# Substitutions in an antibody Fv against a Hafnia alvei transcriptional regulator

The binder, an antibody Fv, covered a largely polar surface formed by helices and loops near the N-terminus of its target, a transcriptional regulator from Hafnia alvei (possibly a single domain of it). All structures and effects on binding here came from a prediction model, and none were measured.

Target sequence: MDLKTYLKSNRITQQQFADIVGCSQSSISSVIKGKSKFGPETAVEVAAATNYEVTPHELRPTIFIRPTDGIPEEHQNTTKEN

Starting design: VH: QVQLVQSGAEVKKPGSSVKVSCKASGGSVNTGGISWVRQAPGQGLEWMGWIFPVLRATNYAQKFQGRVIITADESSNTAYMELNSLKSEDTAVYYCAKNDVIFDDDDDDSDAVVLDIWGQGTMVTVSS VL: DIVLTQTPLSLPVSLGDQASISCRSSQSLIDDFGNNQLHWYLQKPGQSPKLLIYKASSRFSGVPDRFSGSGSGTDFTLKISRVEAEDLGVYFCSQIVKDLIITFGAGTKLELK

The predicted pose of the binder on its target:
Amino acid sequence: MDLKTYLKSNRITQQQFADIVGCSQSSISSVIKGKSKFGPETAVEVAAATNYEVTPHELRPTIFIRPTDGIPEEHQNTTKEN
Amino acid sequence: QVQLVQSGAEVKKPGSSVKVSCKASGGSVNTGGISWVRQAPGQGLEWMGWIFPVLRATNYAQKFQGRVIITADESSNTAYMELNSLKSEDTAVYYCAKNDVIFDDDDDDSDAVVLDIWGQGTMVTVSS
Amino acid sequence: DIVLTQTPLSLPVSLGDQASISCRSSQSLIDDFGNNQLHWYLQKPGQSPKLLIYKASSRFSGVPDRFSGSGSGTDFTLKISRVEAEDLGVYFCSQIVKDLIITFGAGTKLELK
């Protein structure tokens, strides 16, 4: 799912998420608004913090070309209904 | 409507530990975060820490670092606060409260984080 | 760490009086979106705290309009236009701006003369 939807559905603000994952709130806001993109390392860190509900592919499709790229193998076997 | 119901009062000896429970009903313990706040008799409110179960994240006030453990159990819809190495100064009412978000609009730019829902409090008395 | 200083610590009033409570922050409470992340709680005797005002001036659901909040940055005020018996208790200001650390002021006890 996209990061905006993830934060809304879990009732987490951009500031809370930024502080928890260790990036700037302005970076998260800029990415959600489509004004910038996470670097590849930050995209993996953000994805990991969401337990891969938001994937590196969803954050950076031109770097993580396949849907499972940047996801550890043990997390690729997690089944979701949706 | 979310409600938080805490475990009953406890009397403890110095050097022991206490584990207070906070059961959510009408909502999930996993939605937003849960803070623990204490109040010594006749004193103000003191934040101890929070848990955001969805993010698998905790943060503790520096004063309690190393003595407090905050956990959540999704299956029982319950959060817990454990305080170790108890001293007489730890005599207080312990509250759990939801770290919740007030969304003013869909822009997310005007959101507020508040403690809008509080448990009834748990009196913990530490005496020799 | 952000420190919140409330004044006065005790505020004796008569019913029907206007009351004014100050909260001063050691750092600006304006977030990156320009919102003042300062909140007010009332704790009545023997009860859990309850939210009154969020973001300096917004009344929470069910809070009477005799409560008003104002201020920006570091200086904030809670006013009660006409104190009623149900308004007695301890008022706390609170903040959460960075690192998800919650800070409370020491409280202001609103009590009858």
């Amino acid at each position: 799912m996209d990061l905006k939807t993830y934060l809304k559905s879990n009732r987490i603000t951009q500031q809370q998420f930024a502080d928890i994952v260790g990036c700037s709130q302005s970076s998260i806001s800029s990415v959600i608004k489509g004004k910038s993109k996470f670097g590849p390392e930050t995209a993996v860190e953000v994805a990991a913090a969401t337990n891969y509900e938001v994937t590196p592919h969803e954050l950076r499709p031109t770097i993580f070309i396949r849907p499972t790229d940047g996801i550890p193998e043990e997390h690729q076997n997690t089944t979701k209904e949706n | 409507q979310v409600q938080l119901v805490q475990s009953g009062a406890e009397v403890k000896k110095p050097g022991s530990s206490v584990k207070v429970s906070c059961k959510a009903s009408g909502g999930s313990v996993n939605t937003g975060g849960i803070s623990w706040v204490r109040q010594a008799p006749g004193q103000g409110l003191e934040w101890m820490g929070w848990i955001f179960p969805v993010l698998r994240a905790t943060n503790y006030a520096q004063k309690f670092q190393g003595r407090v453990i905050i956990t959540a159990d999704e299956s029982s819809n319950t959060a817990y606060m454990e305080l170790n190495s108890l001293k007489s100064e730890d005599t207080a009412v312990y509250y759990c409260a939801k770290n919740d978000v007030i969304f003013d609009d869909d822009d997310d730019d005007s959101d507020a984080v508040v403690l809008d829902i509080w448990g009834q409090g748990t009196m913990v008395t530490v005496s020799s | 760490d952000i420190v919140l200083t409330q004044t006065p610590l005790s505020l004796p009033v008569s019913l029907g009086d206007q009351a004014s409570i100050s909260c001063r922050s050691s750092q600006s409470l304006i977030d990156d979106f320009g919102n003042n992340q300062l909140h007010w709680y009332l704790q009545k005797p023997g009860q859990s705290p309850k939210l009154l005002i969020y973001k300096a001036s917004s009344r929470f659901s069910g809070v009477p309009d005799r409560f008003s909040g104002s201020g920006s940055g570091t200086d904030f005020t809670l006013k009660i236009s006409r104190v009623e018996a149900e308004d007695l208790g301890v008022y706390f200001c609170s903040q959460i701006v960075k690192d998800l650390i919650i800070t409370f002021g020491a409280g202001t006890k609103l009590e009858l003369k």

Binder residues carry the prefix H: for the heavy chain or L: for the light chain, and target residues have no prefix. Numbering is sequential along each chain and follows no antibody scheme.

In the starting model, CDR-H2 lay over a hydrophobic patch made of Y6, I12, F17 and I20. CDR-H1 met N10 and R11, while CDR-H3 ran past K8, R11, T13 and Q16. The light chain reached Q16, D19, I20 and Q25. Each trial was made on the parent sequence, meaning the best design up to that point, and compared with it.

## Trial 1: H:D100E

H:D100E, in CDR-H3, left predicted affinity essentially unchanged. The aspartate had rested against R11 and formed a salt bridge with it. Glutamate, one methylene longer, kept the salt bridge but gave up the packing. Either acid could apparently reach the flexible arginine, and the starting design remained the parent sequence.

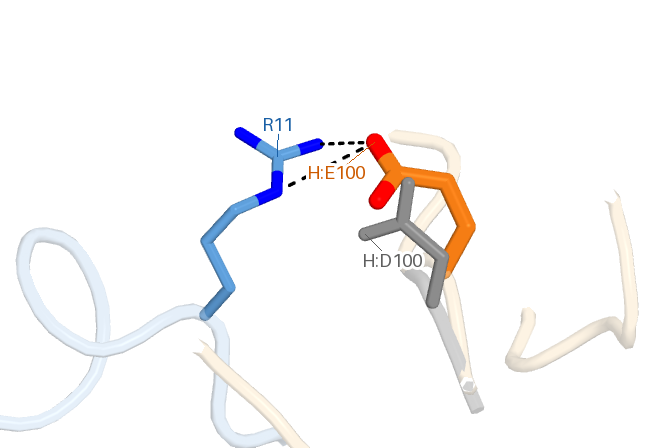
H:D100E beside R11, with the old side chain in gray, the new one in orange and the target's residues in blue. Throughout, dashed lines are the polar contacts of just the one model drawn; the text goes by what most predictions agree on, which may be fewer bonds.

## Trial 2: H:G32S/H:V101T

The pair H:G32S/H:V101T was disfavored by the calculation. H:G32 in CDR-H1 had made a main-chain hydrogen bond with N10. H:V101 in CDR-H3 had bonded to R11 through its backbone and lain against R11 and T13.

The variant could not be placed reliably on the target, so its contacts were unknown. Serine may have crowded a close backbone approach, or threonine may have been too polar for the valine's place. Neither substitution was kept.

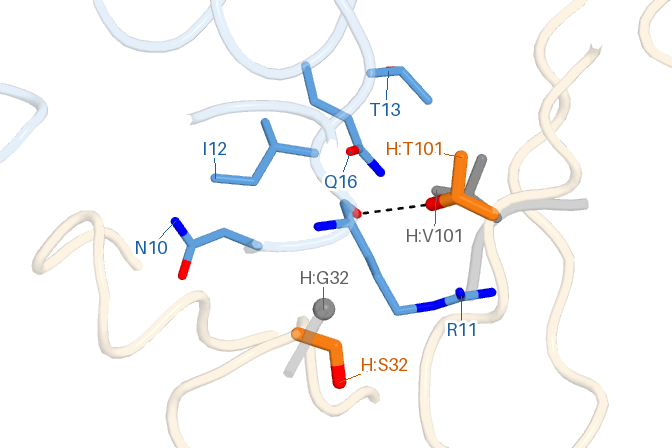
H:V101T and H:G32S, shown with N10, R11, I12, T13 and Q16.

## Trial 3: H:D111E/L:V97L

With H:D111E/L:V97L, the modelled interface improved greatly. H:D111 in CDR-H3 had only grazed T13, whereas glutamate lay along T13 and Q14 and hydrogen-bonded to the Q14 backbone. In CDR-L3, L:V97 had made no consistent contact, and leucine just reached Q15.

Elsewhere, H:D108 gained a salt bridge with K4 and a backbone hydrogen bond to Q14, and H:D109 bonded to S29. H:W50 and H:F52 lost their packing on I20. The longer side chains may have helped CDR-H3 settle more fully onto the target, although their contributions could not be separated. Both entered the parent sequence.

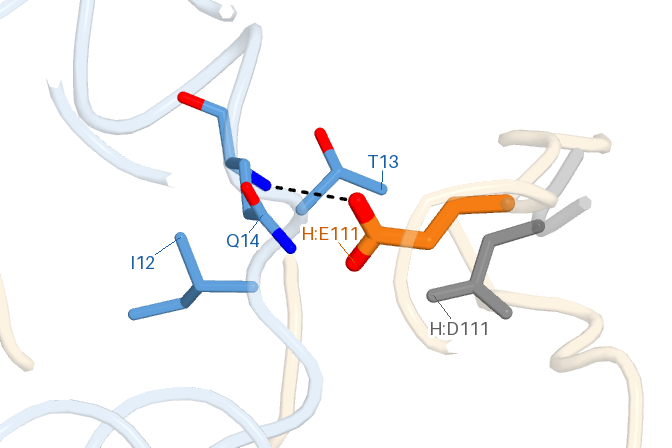
H:D111E, shown with I12, T13 and Q14.

## Trial 4: L:K98Q

L:K98Q was predicted to impair binding severely. The CDR-L3 lysine had packed against Q15, and with glutamine the model found no dependable binding position.

That modest contact hardly explained so large an effect. One possibility was that the positive charge helped to balance the binder's acidic loops near the target's D19. Lysine was retained.

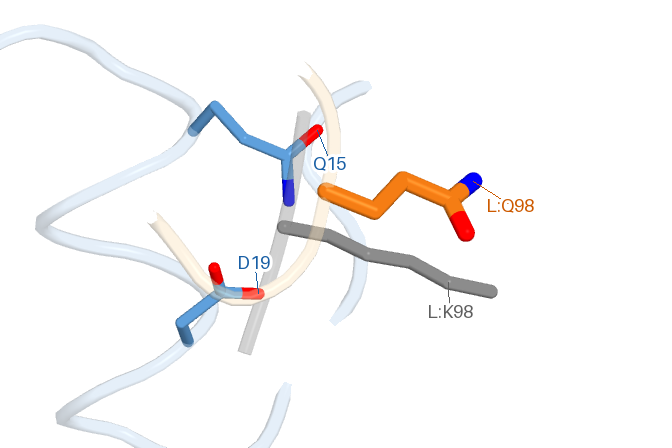
L:K98Q, shown with Q15 and D19.

## Trial 5: H:R56H/H:F103M

Predicted affinity decreased sharply with H:R56H/H:F103M. H:R56 in CDR-H2 had hydrogen-bonded to the backbone of A48 and leaned on N51, while histidine held no lasting contact. In CDR-H3, the packing of H:F103 on K8 dwindled to a faint touch with methionine. H:D108 and H:E111 also lost interactions with Q14, and L:D31 lost a hydrogen bond to Q25.

Arginine is a long hydrogen-bond donor, well suited to a backbone carbonyl, and histidine probably fell short of A48. The methionine could also have contributed. The parent sequence stood.

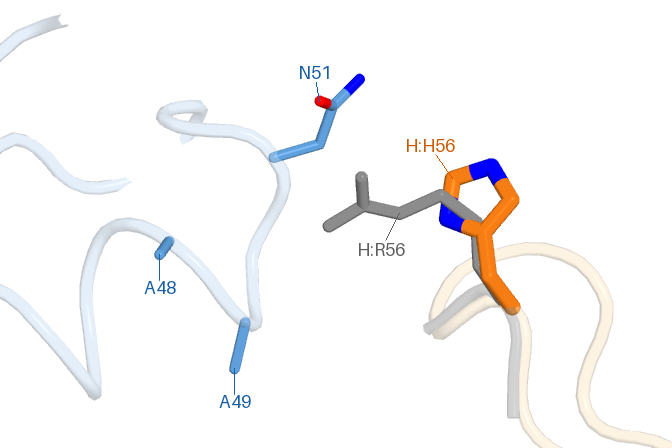
H:R56H, shown with A48, A49 and N51.

## Trial 6: L:D99N/L:L100P

The modelled interface deteriorated badly under L:D99N/L:L100P, both in CDR-L3. L:D99 had made a backbone hydrogen bond to D19 despite their like charges, and asparagine rested on Q16 instead. L:L100 had covered Q16, D19 and I20, but proline made no stable contact.

The disturbance spread to CDR-H2, where H:L55 left Y6 and I20 and H:R56 lost its bond to A48. Proline restricts the backbone and has no amide hydrogen, so it may have reshaped the loop and shifted the whole Fv. The pair was discarded.

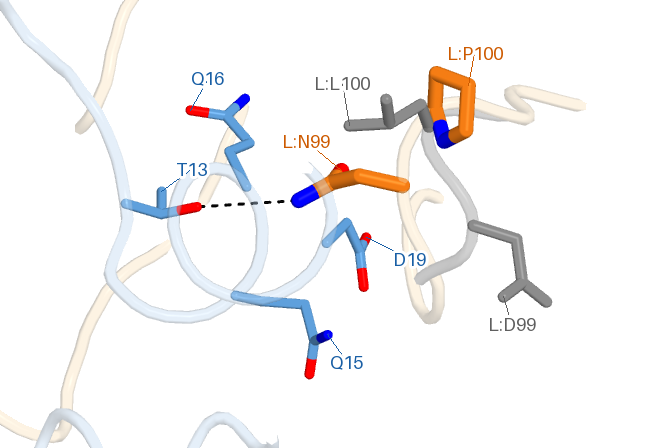
L:D99N and L:L100P with T13, Q15, Q16 and D19, the old binder laid onto the new pose.

## Trial 7: H:L55V/H:D108E

The calculation strongly disfavored H:L55V/H:D108E. H:L55 had filled the hydrophobic patch of Y6, I12, F17 and I20. H:D108 had paired with K4 and K8 and made a backbone hydrogen bond to Q14.

No trustworthy complex emerged for the variant. The shorter, β-branched valine might have left the patch underfilled, or the longer acid might have disturbed CDR-H3. Both substitutions were dropped.

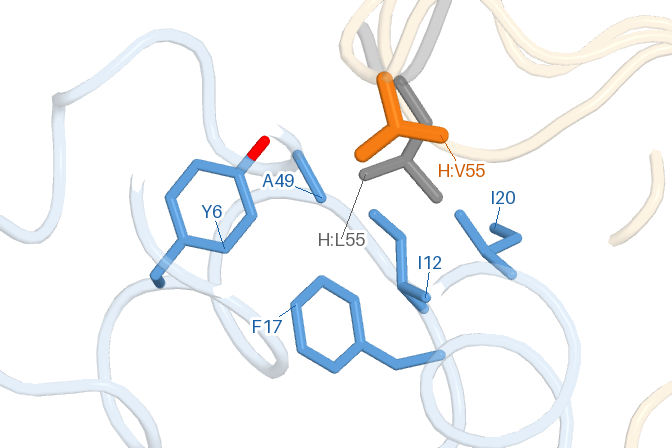
H:L55V, shown with Y6, I12, F17, I20 and A49.

## Trial 8: H:V113A

H:V113A produced a large increase in predicted affinity. This CDR-H3 valine had pressed against T13 and Q16, and alanine only brushed them.

No new contact accounted for the gain. A branched hydrophobic side chain may have been too bulky against these polar residues, so that trimming it eased the fit of the loop. The alanine was carried into the parent sequence.

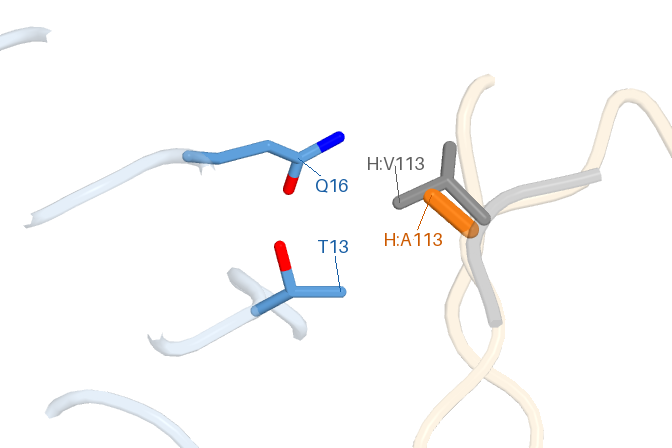
H:V113A, shown with T13 and Q16.

## Trial 9: H:G32D/H:R56D

H:G32D/H:R56D was predicted to impair binding substantially. Aspartate at H:32 lost the glycine's main-chain bond with N10 and only skimmed R11. Aspartate at H:56 kept neither of the arginine's contacts, with A48 and N51. H:V54 picked up Y6, but H:T31, H:F52 and H:A57 came away from R11, Q16 and I20, respectively.

Together with trials 2 and 5, this suggested that H:32 had little room for a side chain and that H:56 needed a long donor. Neither position was ever changed alone, so both readings remained tentative. The parent sequence was kept.

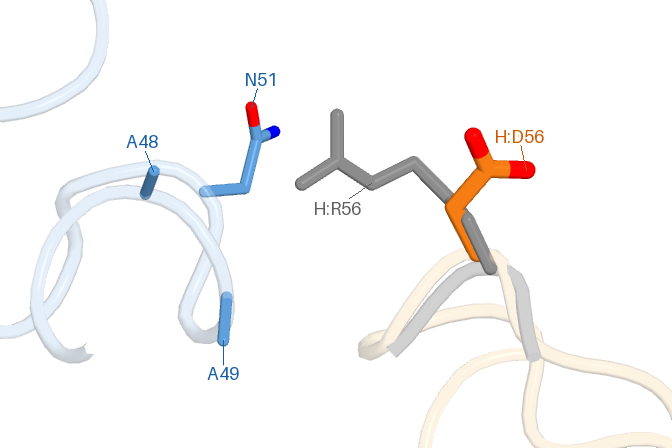
H:R56D, shown with A48, A49 and N51.

## Trial 10: H:F103Y/L:I96Y

The calculation favored H:F103Y/L:I96Y. Tyrosine at H:103 packed on K8 just as phenylalanine had. In CDR-L3, L:I96 had made no regular contact, but tyrosine lay against Q15 and Q16 and hydrogen-bonded to their backbone and to D19.

H:F52 regained I20, L:D32 added a hydrogen bond to S26, and L:L100 made a backbone bond to D19, while L:K98 left Q15. A long aromatic side chain tipped with a hydroxyl suits such a polar helix surface. The contacts therefore pointed to L:I96Y as the likelier source of the gain, though it was not tested alone. Both tyrosines joined the parent sequence.

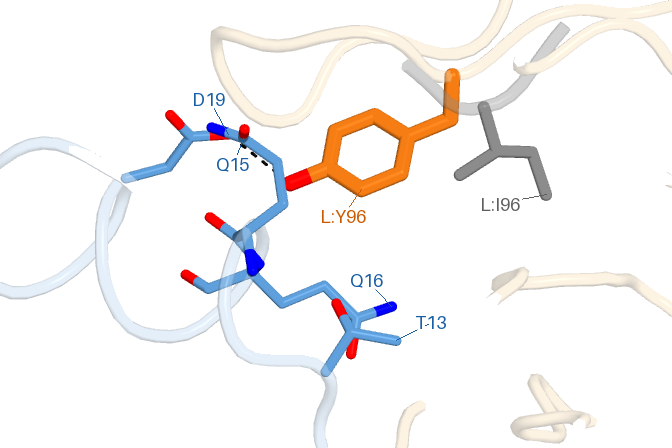
L:I96Y, shown with T13, Q15, Q16 and D19.

## Trial 11: L:D32V/L:Y96S

Predicted affinity decreased with L:D32V/L:Y96S. L:D32 in CDR-L1 had packed on and hydrogen-bonded to both Q25 and S26, and valine kept only the packing on Q25. Serine at L:96 retained none of the tyrosine's contacts with Q15, Q16 and D19.

H:E111 and L:K98 gained contacts with Q15, but the H:F52 packing on I20 disappeared, as did the bonds from H:D109 to S29 and from L:D31 to Q25. Serine was presumably too short to put its hydroxyl to use, and valine had no polar group to offer S26. Neither was adopted.

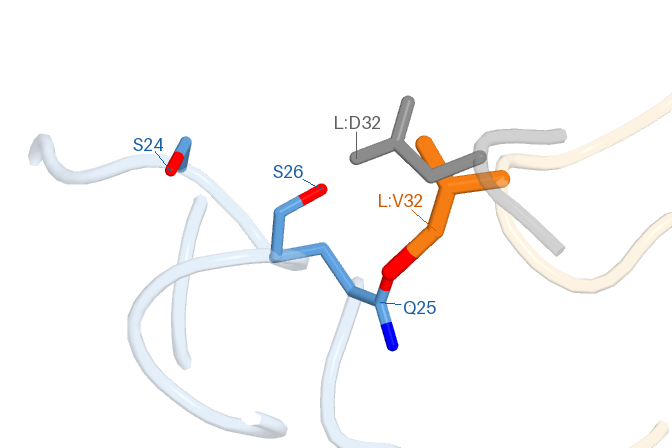
L:D32V, shown with S24, Q25 and S26.

## Trial 12: H:D100Q/H:Y103N

The calculation was about indifferent to H:D100Q/H:Y103N. Glutamine replaced the salt bridge to R11 with a marginal contact, and asparagine did not maintain the tyrosine's packing on K8. H:V101 also lost its backbone bond to R11.

These interactions evidently added little, perhaps because exposed lysine and arginine side chains are readily satisfied by water. The parent sequence did not change.

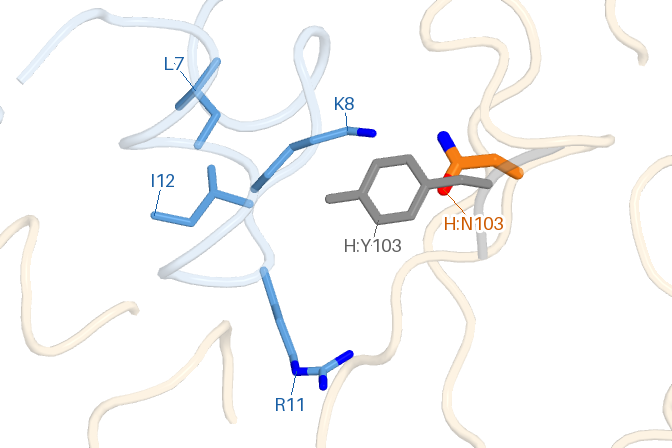
H:Y103N, shown with L7, K8, R11 and I12.

## Trial 13: L:L97M/L:D99R

With L:L97M/L:D99R, the modelled interface deteriorated. Methionine touched Q15 as lightly as leucine had. Arginine kept the backbone bond to D19 and removed the like-charge pairing, but formed no salt bridge.

H:W50 gained I20, and H:F52 moved from I20 to I12. L:D32 lost a hydrogen bond to S26, and L:Y96 lost its bond to the Q15 backbone. As in trial 6, removing the apparent repulsion gave no net benefit, possibly because the aspartate helped to shape CDR-L3. Both substitutions were set aside.

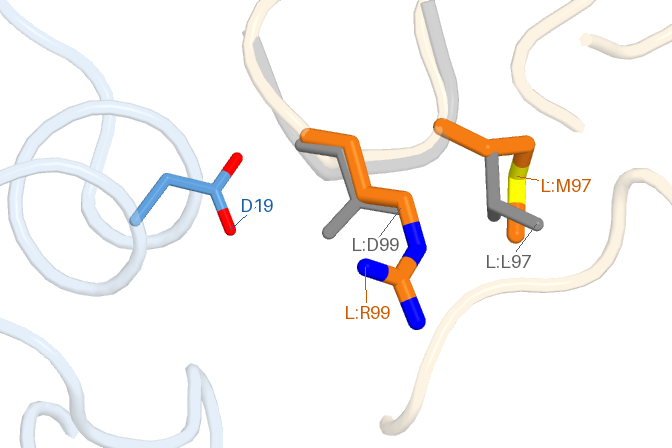
L:D99R and L:L97M, shown with D19.

## Trial 14: H:Y103E/H:E111L

Predicted affinity stayed about level with H:Y103E/H:E111L. Glutamate at H:103 gave up the packing on K8 and made no persistent salt bridge in exchange. Leucine at H:111 lost Q14 and kept only a slight touch on T13. L:D31 and L:D32 also lost interactions with Q25.

The contacts did not explain why so many losses were tolerated. The result suggested that the Q14 hydrogen bond was not by itself behind the gain in trial 3. The parent sequence was retained.

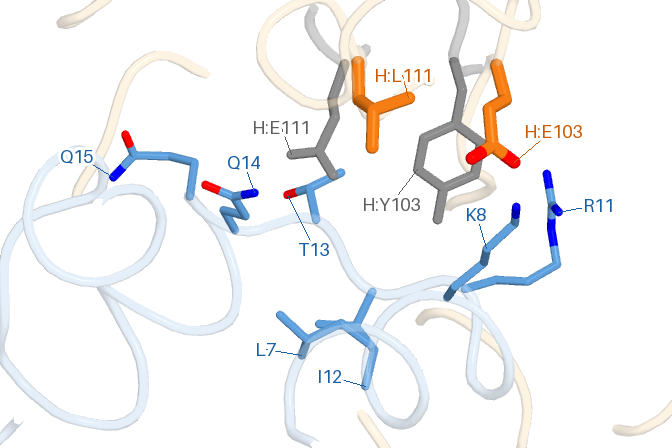
H:E111L and H:Y103E, shown with L7, K8, R11, I12, T13, Q14 and Q15.

## Trial 15: H:A57T/H:V101P

H:A57T/H:V101P was predicted to have little effect on binding. Threonine in CDR-H2 sat on I20 as alanine had. Proline at H:101 kept the backbone bond and packing with R11, but lost the valine's contacts with I12 and T13.

Proline has no amide hydrogen, so its bond presumably came from the carbonyl. This tolerance hinted that H:G32S was the more damaging half of trial 2, without establishing it. Neither substitution was carried forward.

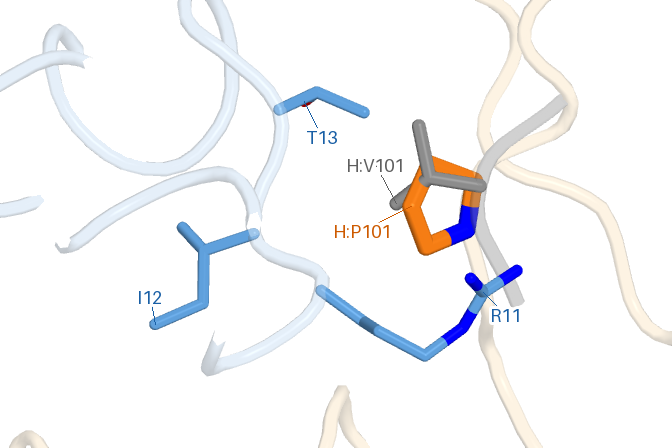
H:V101P, shown with R11, I12 and T13.

## The resulting design

The best design overall was the one from trial 10, carrying H:F103Y/H:D111E/H:V113A/L:I96Y/L:V97L. Its interface was modelled with confidence, and its predicted binding was far better than that of the starting design.

Final design: VH: QVQLVQSGAEVKKPGSSVKVSCKASGGSVNTGGISWVRQAPGQGLEWMGWIFPVLRATNYAQKFQGRVIITADESSNTAYMELNSLKSEDTAVYYCAKNDVIYDDDDDDSEAAVLDIWGQGTMVTVSS VL: DIVLTQTPLSLPVSLGDQASISCRSSQSLIDDFGNNQLHWYLQKPGQSPKLLIYKASSRFSGVPDRFSGSGSGTDFTLKISRVEAEDLGVYFCSQYLKDLIITFGAGTKLELK

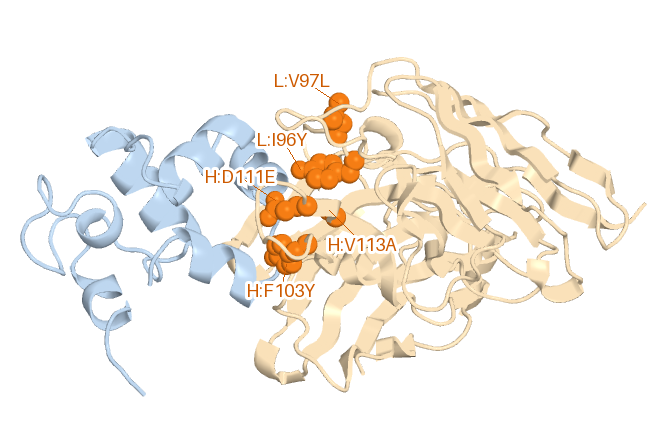
The whole final complex, with the target in pale blue, the binder in pale orange and the side chains that differ from the start as orange spheres.

## What the target wants from a binder

The predictions favored a hydrophobic core surrounded by hydrogen bonds, many of them involving backbone atoms. Leucine at H:55 covered Y6, I12, F17 and I20, with H:F52 and L:L100 also on I20. Around this core, the preferred residues were glycine at H:32 against N10, arginine at H:56 reaching A48, tyrosine at L:96 along Q15, Q16 and D19, and aspartate at L:32 beside Q25 and S26. Most of these preferences were inferred from paired substitutions, as was the benefit of lengthening H:111 and L:97 together.

The clearest evidence came from single substitutions, which favored a small side chain at H:113, facing T13 and Q16, and lysine over glutamine at L:98. The side chains at H:57, H:100, H:101 and H:103 had more latitude.

The calculations argued against bulk at H:32 or H:113, shorter residues at H:55, H:56 or L:96, and proline at L:100. They also gave no support to replacing L:D99 merely because it lay near the like charge of D19.